An antibody against an archaeal KEOPS subunit

How does an antibody hold a surface that is partly oily and partly charged? At this site, helices and loops set aromatic and aliphatic side chains beside carboxylates and hydroxyls, and covering a polar group costs energy unless something replaces its water. Our target was a KEOPS complex subunit from Thermoplasmatales archaeon SG8-52-4.

Here is the target: MKSFQNRWGEIMDFKCDIIIEFDTDEKVKNVKKSIEVDNFDFVTLKVIGKKLEAHIKAKSISSLLHTLDDYLACISIASNIVD

And here is the starting antibody Fv: VH: EVQLVESGGGLVQPGGSLRLSCAASGFNFRFRNMNWVRQAPGKGLEWVGFIRAGGKSDTTEYSTSVKGRFTISRDNSKNTLYLQMNSLRAEDTAVYYCARYYGIPLLAFWGQGTLVTVSS VL: DIQMTQSPSSLSASVGDRVTITCRASSSLGVRHWYQQKPGKAPKLLIYDVVSLASGVPSRFSGSGSGTDYTLTISSLQPEDFATYYCQQDDRGSATFGQGTKLEIK

The structures and outcomes that follow are a model's predictions, plausible but untested by experiment. Numbering runs sequentially along each chain. Residues marked heavy or light are the antibody's, and all others are the target's. A script chose the edits, and each variant was compared with the parent, the best design up to that point.

We began with leucine in place of heavy Phe31, serine in place of heavy Gly103 and alanine in place of heavy Pro105, which together appeared to boost predicted binding. The leucine kept the ring's mostly nonpolar patch of Ser34, Ile35, Cys74, Ile77 and Ala78. Where glycine had only grazed the target, serine lay against Phe42 and hydrogen-bonded to Thr67. The alanine gave up proline's contact with His66, which heavy Ile104 picked up. The credit could not be divided, and all three edits went into the new parent.

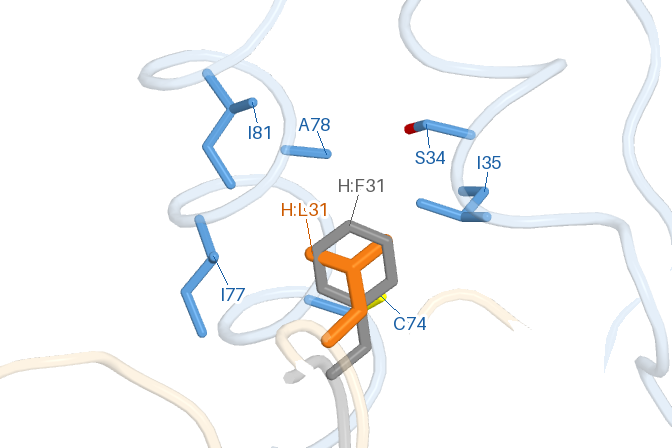
Leucine in place of heavy Phe31 near target Ile35, Cys74 and Ile77, with the old side chain gray, the new one orange and target residues blue. Only one of the repeated predictions is pictured each time, with dashes for its possible hydrogen bonds; only those that persist from model to model count as bonds in the text.

With arginine in place of heavy Tyr101, phenylalanine in place of light Tyr48 and leucine in place of light Asp49, predicted binding suffered badly. The model could not place this variant reliably. In the parent, those residues had hydrogen-bonded to Asp70, Asp41 and the Lys59 backbone, respectively. Neither new light-chain side chain could donate or accept such a bond, which may have contributed.

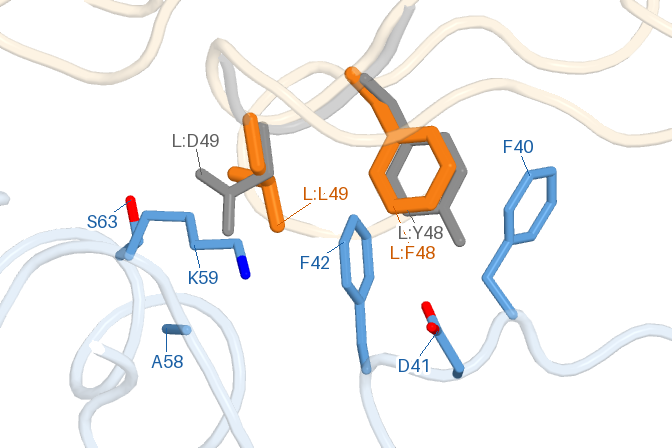
Phenylalanine in place of light Tyr48 and leucine in place of light Asp49, laid onto the parent's pose near target Asp41, Phe42 and Lys59.

On the next prediction, leucine in place of heavy Arg32, alanine in place of heavy Tyr102 and arginine in place of light Tyr48 would make binding weaker. No trustworthy arrangement emerged. The edits removed a salt bridge to Asp38 and both tyrosine rings that had covered Phe40 and Phe42, so lost charge pairing and lost aromatic contact were both plausible causes.

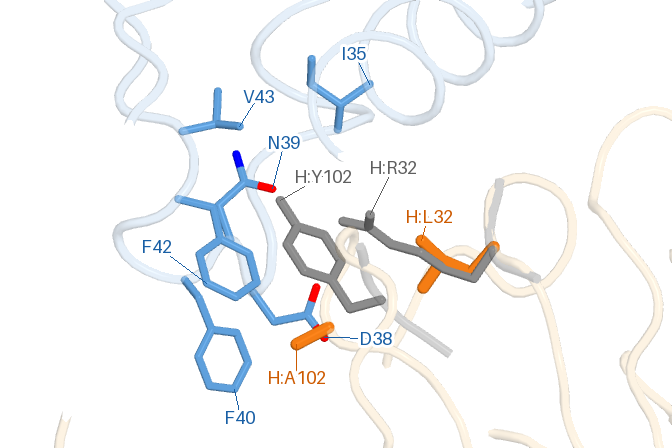
Alanine in place of heavy Tyr102 and leucine in place of heavy Arg32, laid onto the parent's pose near target Asp38, Phe40 and Phe42.

Glutamine in place of heavy Leu31, isoleucine in place of heavy Ala53 and leucine in place of heavy Tyr102 appeared to compromise predicted binding. The docking was uncertain, so we can only reason from the parent. Glutamine would bring a polar amide to the greasy patch around Ile35, isoleucine would add bulk near Ile77, and leucine could not keep the tyrosine's hydrogen bond to Asn39.

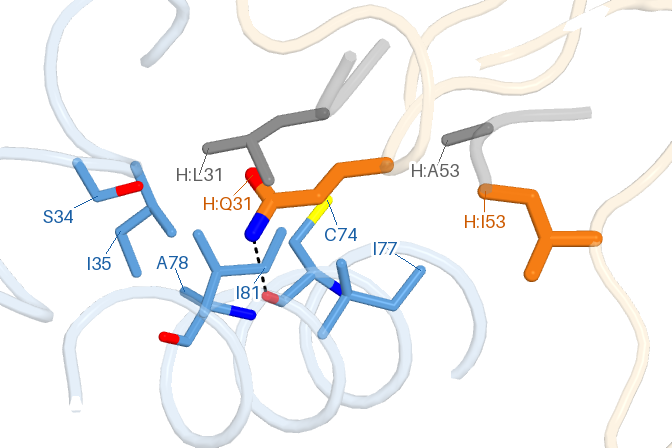
Glutamine in place of heavy Leu31 and isoleucine in place of heavy Ala53, near target Ile35, Cys74 and Ile77.

As for asparagine in place of heavy Tyr101, leucine in place of light Ser28 and serine in place of light Tyr48, predicted binding was essentially unaffected. Asparagine preserved the hydrogen bond to Asp70, and leucine merely brushed Ser62. Serine lost the tyrosine's hold on Phe40 and Asp41, but the antibody resettled and heavy Arg32 gained a salt bridge to Asp70, perhaps compensating. The parent stayed.

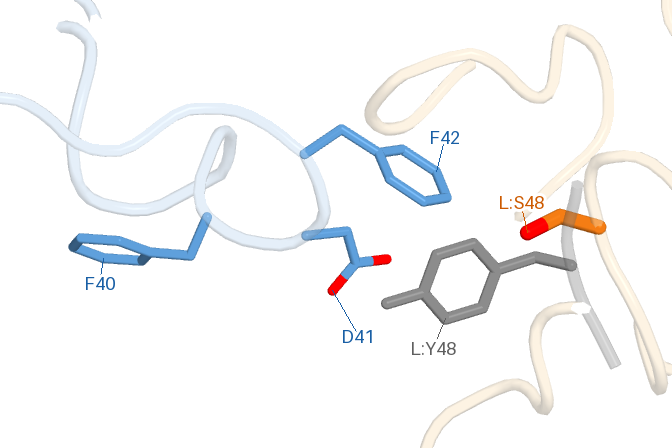
Serine in place of light Tyr48, near target Phe40, Asp41 and Phe42.

Alanine in place of heavy Gly54, arginine in place of heavy Tyr102 and valine in place of heavy Ala108 would, by the model's estimate, make binding weaker. The new alanine still only skimmed Ile77. Arginine reached Asn39 and the Asp38 backbone but abandoned Phe40 and Phe42, while valine lost alanine's contact with Phe40. A new polar bond was apparently poor payment for uncovering those rings.

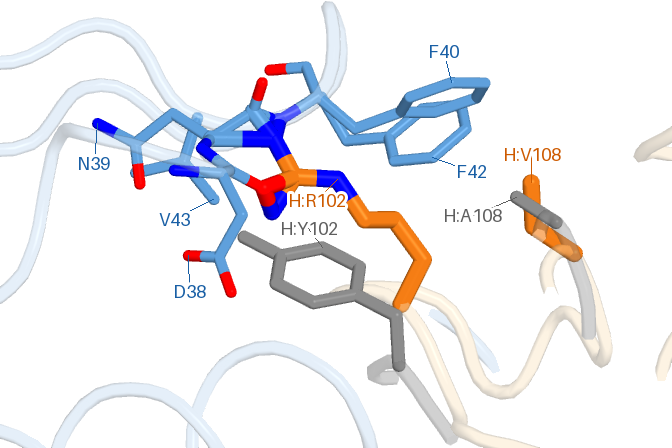
Arginine in place of heavy Tyr102 and valine in place of heavy Ala108, near target Asp38, Asn39, Phe40 and Phe42.

Per the run, serine in place of heavy Asn33, threonine in place of light Tyr48 and asparagine in place of light Arg92 appeared to compromise predicted binding. The outgoing asparagine and arginine had made only glancing contacts, now gone. Threonine was too short to cover Phe40 or bond to Asp41. That was the most visible loss, although serine here had been tolerated in different company.

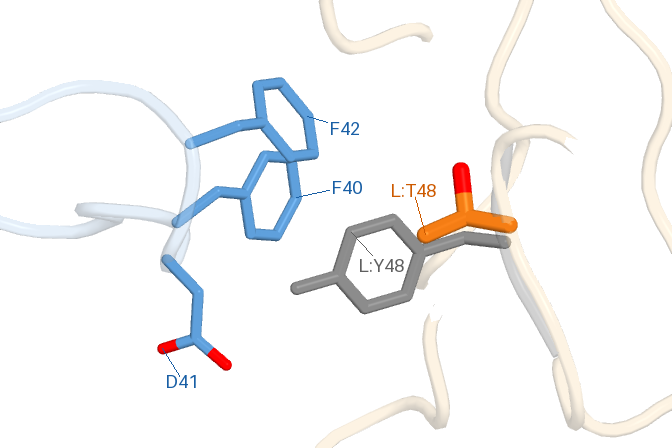
Threonine in place of light Tyr48, near target Phe40, Asp41 and Phe42.

With asparagine in place of heavy Phe27, phenylalanine in place of heavy Ala53 and tryptophan in place of light Asp49, predicted binding fell sharply. The model found no convincing fit. Large rings may have crowded the surface near Ile77 and Lys59, and losing heavy Phe27, which hardly met the target, may have unsettled its own loop.

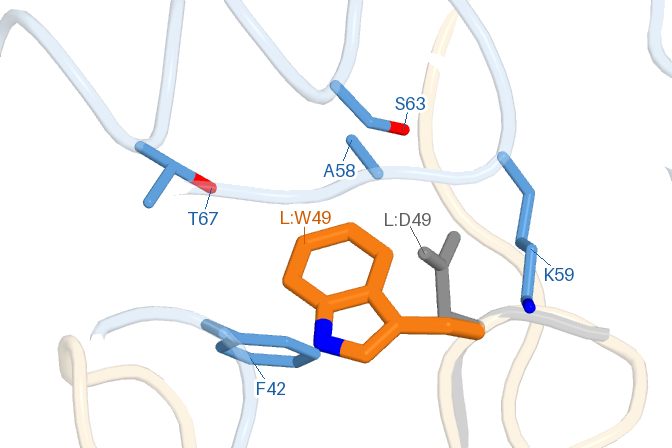
Tryptophan in place of light Asp49, laid onto the parent's pose near target Phe42, Lys59 and Ser63.

On this prediction, histidine in place of heavy Asn28, glutamine in place of heavy Ser103 and glutamate in place of light Asp49 would make binding weaker. Histidine and glutamate kept the old bonds to the Ser34 and Lys59 backbones and added contacts. Glutamine lay against Phe40 and Phe42 and lost serine's bonds to Thr67. The antibody moved and loosened its hold on His66, but with gains beside losses, the contacts gave no clear explanation.

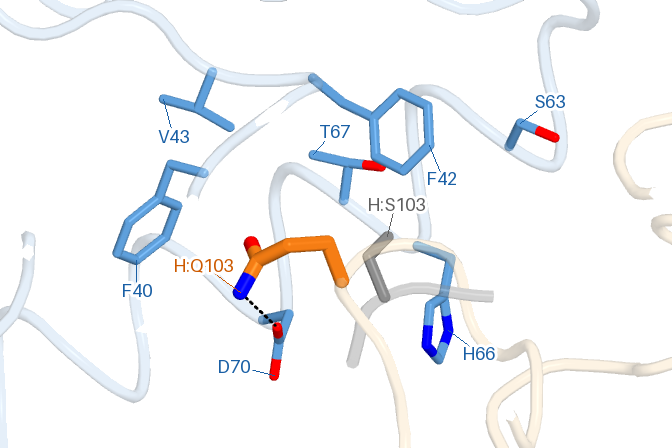
Glutamine in place of heavy Ser103, near target Phe40, Phe42 and Thr67.

Isoleucine in place of heavy Gly26, tyrosine in place of heavy Asn33 and arginine in place of heavy Tyr101 appeared to lower predicted affinity. The placement was unreliable. The parent's glycine and asparagine had sat at the fringes of Val37 and Asp70, perhaps with little room to grow. Arginine might seem a natural partner for Asp70, yet neither variant carrying it at heavy 101 docked convincingly.

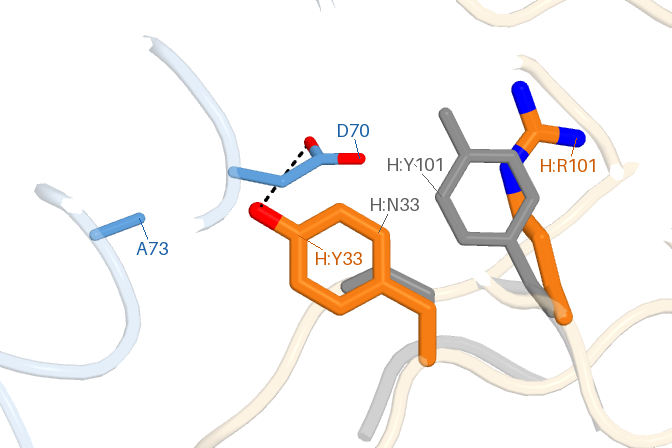
Tyrosine in place of heavy Asn33 and arginine in place of heavy Tyr101, near target Asp70 and Ala73.

On the matter of tyrosine in place of heavy Arg32, leucine in place of heavy Tyr101 and leucine in place of light Val51, predicted binding suffered. The new tyrosine traded the Asp38 salt bridge for contact with Cys74, and heavy Leu101 could not bond to Asp70. Light Leu51 added Ile11 to the contact with Lys59. As the antibody shifted, heavy Arg100 also let go of Asp38, so the carboxylates probably lost more than the nonpolar contacts repaid.

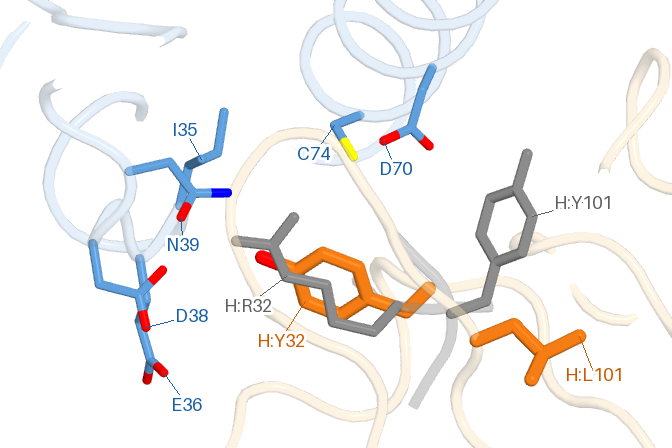
Tyrosine in place of heavy Arg32 and leucine in place of heavy Tyr101, near target Asp38, Asp70 and Cys74.

Phenylalanine in place of heavy Ser103, on its own, was predicted to make binding stronger. Serine's hydrogen bonds to Thr67 disappeared, but the ring stayed against Phe42 and Thr67 and reached Val43, Asp70 and Tyr71. The antibody adjusted, and heavy Asn28 and heavy Arg32 gained bonds to Glu36. Burying a ring among these largely nonpolar neighbours seemed worth more than the hydroxyl, and this variant became the parent.

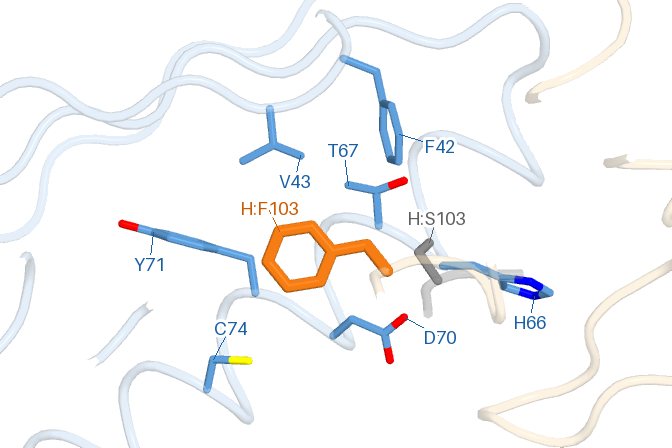
Phenylalanine in place of heavy Ser103, near target Phe42, Val43, Thr67, Asp70 and Tyr71.

Tyrosine in place of heavy Lys56, lysine in place of heavy Ile104 and alanine in place of light Val31 appeared to compromise predicted binding severely. Neither heavy 56 nor light 31 held the target before or after, which cast suspicion on the new lysine. It bonded to Ser63 but lost isoleucine's contact with His66, and it brought a charge beside Phe42. The complex also rearranged and lost the bonds to Glu36.

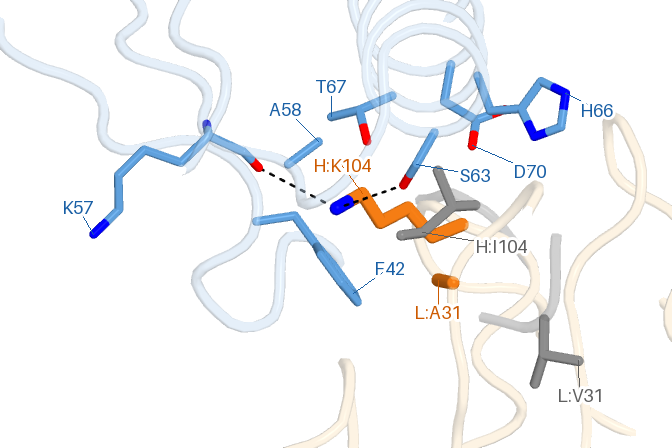
Lysine in place of heavy Ile104 and alanine in place of light Val31, near target Phe42, Ser63, His66 and Thr67.

With serine in place of heavy Phe103, lysine in place of heavy Ile104 and leucine in place of light Asp91, predicted binding dropped steeply. Serine bonded to Thr67 and Asp70 but left Val43 and Tyr71 uncovered. Lysine again found Ser63, this time leaving Phe42, His66 and Thr67, while light 91 remained out of contact. Extra hydrogen bonds apparently could not replace the nonpolar tip of this loop.

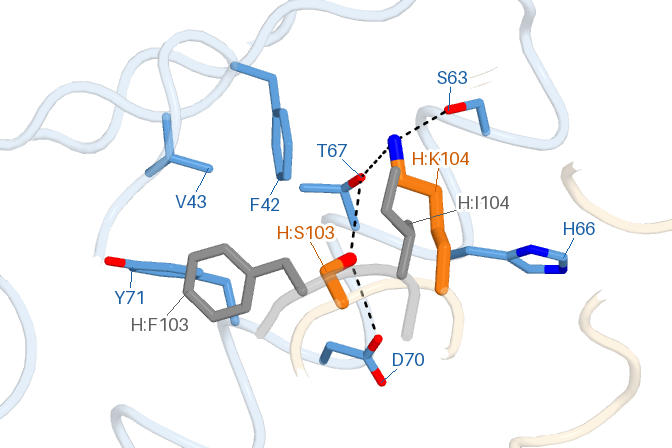
Serine in place of heavy Phe103 and lysine in place of heavy Ile104, near target Phe42, Val43, Ser63 and Tyr71.

On this prediction, leucine in place of heavy Gly55, phenylalanine in place of light Arg32 and threonine in place of light Asp49 would make binding stronger. Leucine reached Ile77 and Asn80, where glycine had offered nothing. Phenylalanine gave up arginine's contacts with Ser62 and Ser63, and threonine exchanged bonds to Lys59 and Ser63 for contact with Phe42. Added nonpolar contact may have outweighed the polar losses, though no edit was tested alone. All three passed into the new parent.

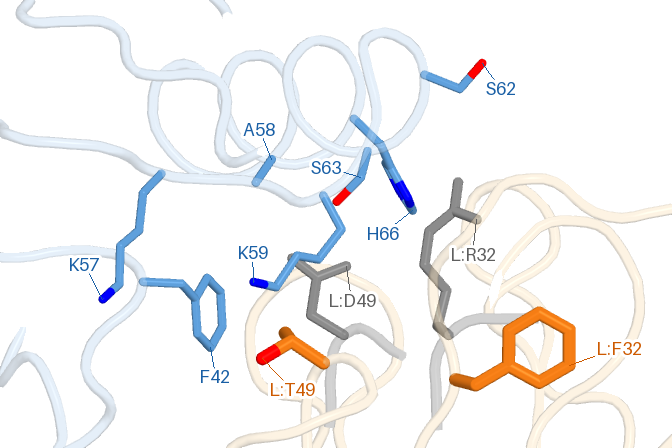
Threonine in place of light Asp49 and phenylalanine in place of light Arg32, near target Phe42, Lys59, Ser62 and Ser63.

Serine in place of heavy Phe103, now as the sole edit, appeared to cut predicted affinity drastically. The ring had touched Phe42, Val43, Asp70, Tyr71 and Cys74, whereas serine met only Thr67 and Asp70. Heavy Tyr101 also lost Asp70, and heavy Ile104 lost His66, suggesting that the ring both filled a hollow and steadied its neighbours.

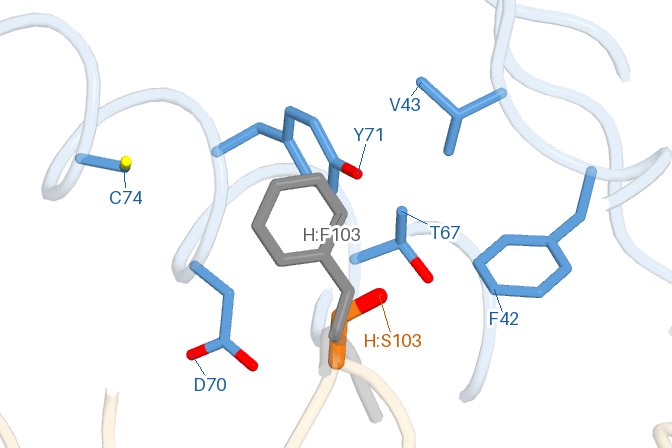
Serine in place of heavy Phe103, near target Phe42, Val43, Asp70, Tyr71 and Cys74.

The best design overall was therefore that parent, with heavy Leu31, Leu55, Phe103 and Ala105, and light Phe32 and Thr49. Its predicted binding was far better than the start's, though confidence in the modelled interface was only moderate.

Its sequence was: VH: EVQLVESGGGLVQPGGSLRLSCAASGFNFRLRNMNWVRQAPGKGLEWVGFIRAGLKSDTTEYSTSVKGRFTISRDNSKNTLYLQMNSLRAEDTAVYYCARYYFIALLAFWGQGTLVTVSS VL: DIQMTQSPSSLSASVGDRVTITCRASSSLGVFHWYQQKPGKAPKLLIYTVVSLASGVPSRFSGSGSGTDYTLTISSLQPEDFATYYCQQDDRGSATFGQGTKLEIK

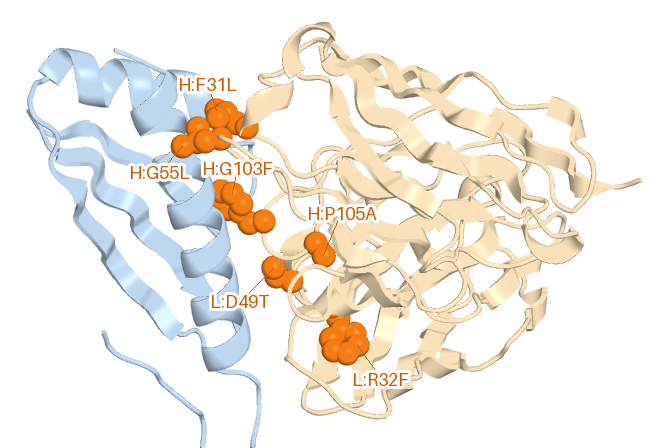
The whole final complex, with the target pale blue, the antibody pale orange and side chains that differ from the start as orange spheres.

So what does this target want? The predictions most clearly favored an aromatic ring at heavy 103, among Phe42, Val43 and Tyr71. With weaker evidence from combined edits, they favored a nonpolar side chain at heavy 104, tyrosines at heavy 102 and light 48 over Phe40 and Phe42, and leucines at heavy 31 and 55 along the helix bearing Ile77. The favored designs also gave the acidic residues partners: heavy Tyr101 for Asp70, heavy Arg100 for Asp38, and heavy Asn28 and heavy Arg32 for the Glu36 region.

The predictions disfavored shrinking heavy 103 to serine. They also went against variants with lysine at heavy 104, arginine at heavy 101, no ring at heavy 102, or bulky side chains at heavy 53 or light 49, although those edits were never isolated. Overall, they favored covering the nonpolar patches closely while keeping polar partners on the nearby carboxylates.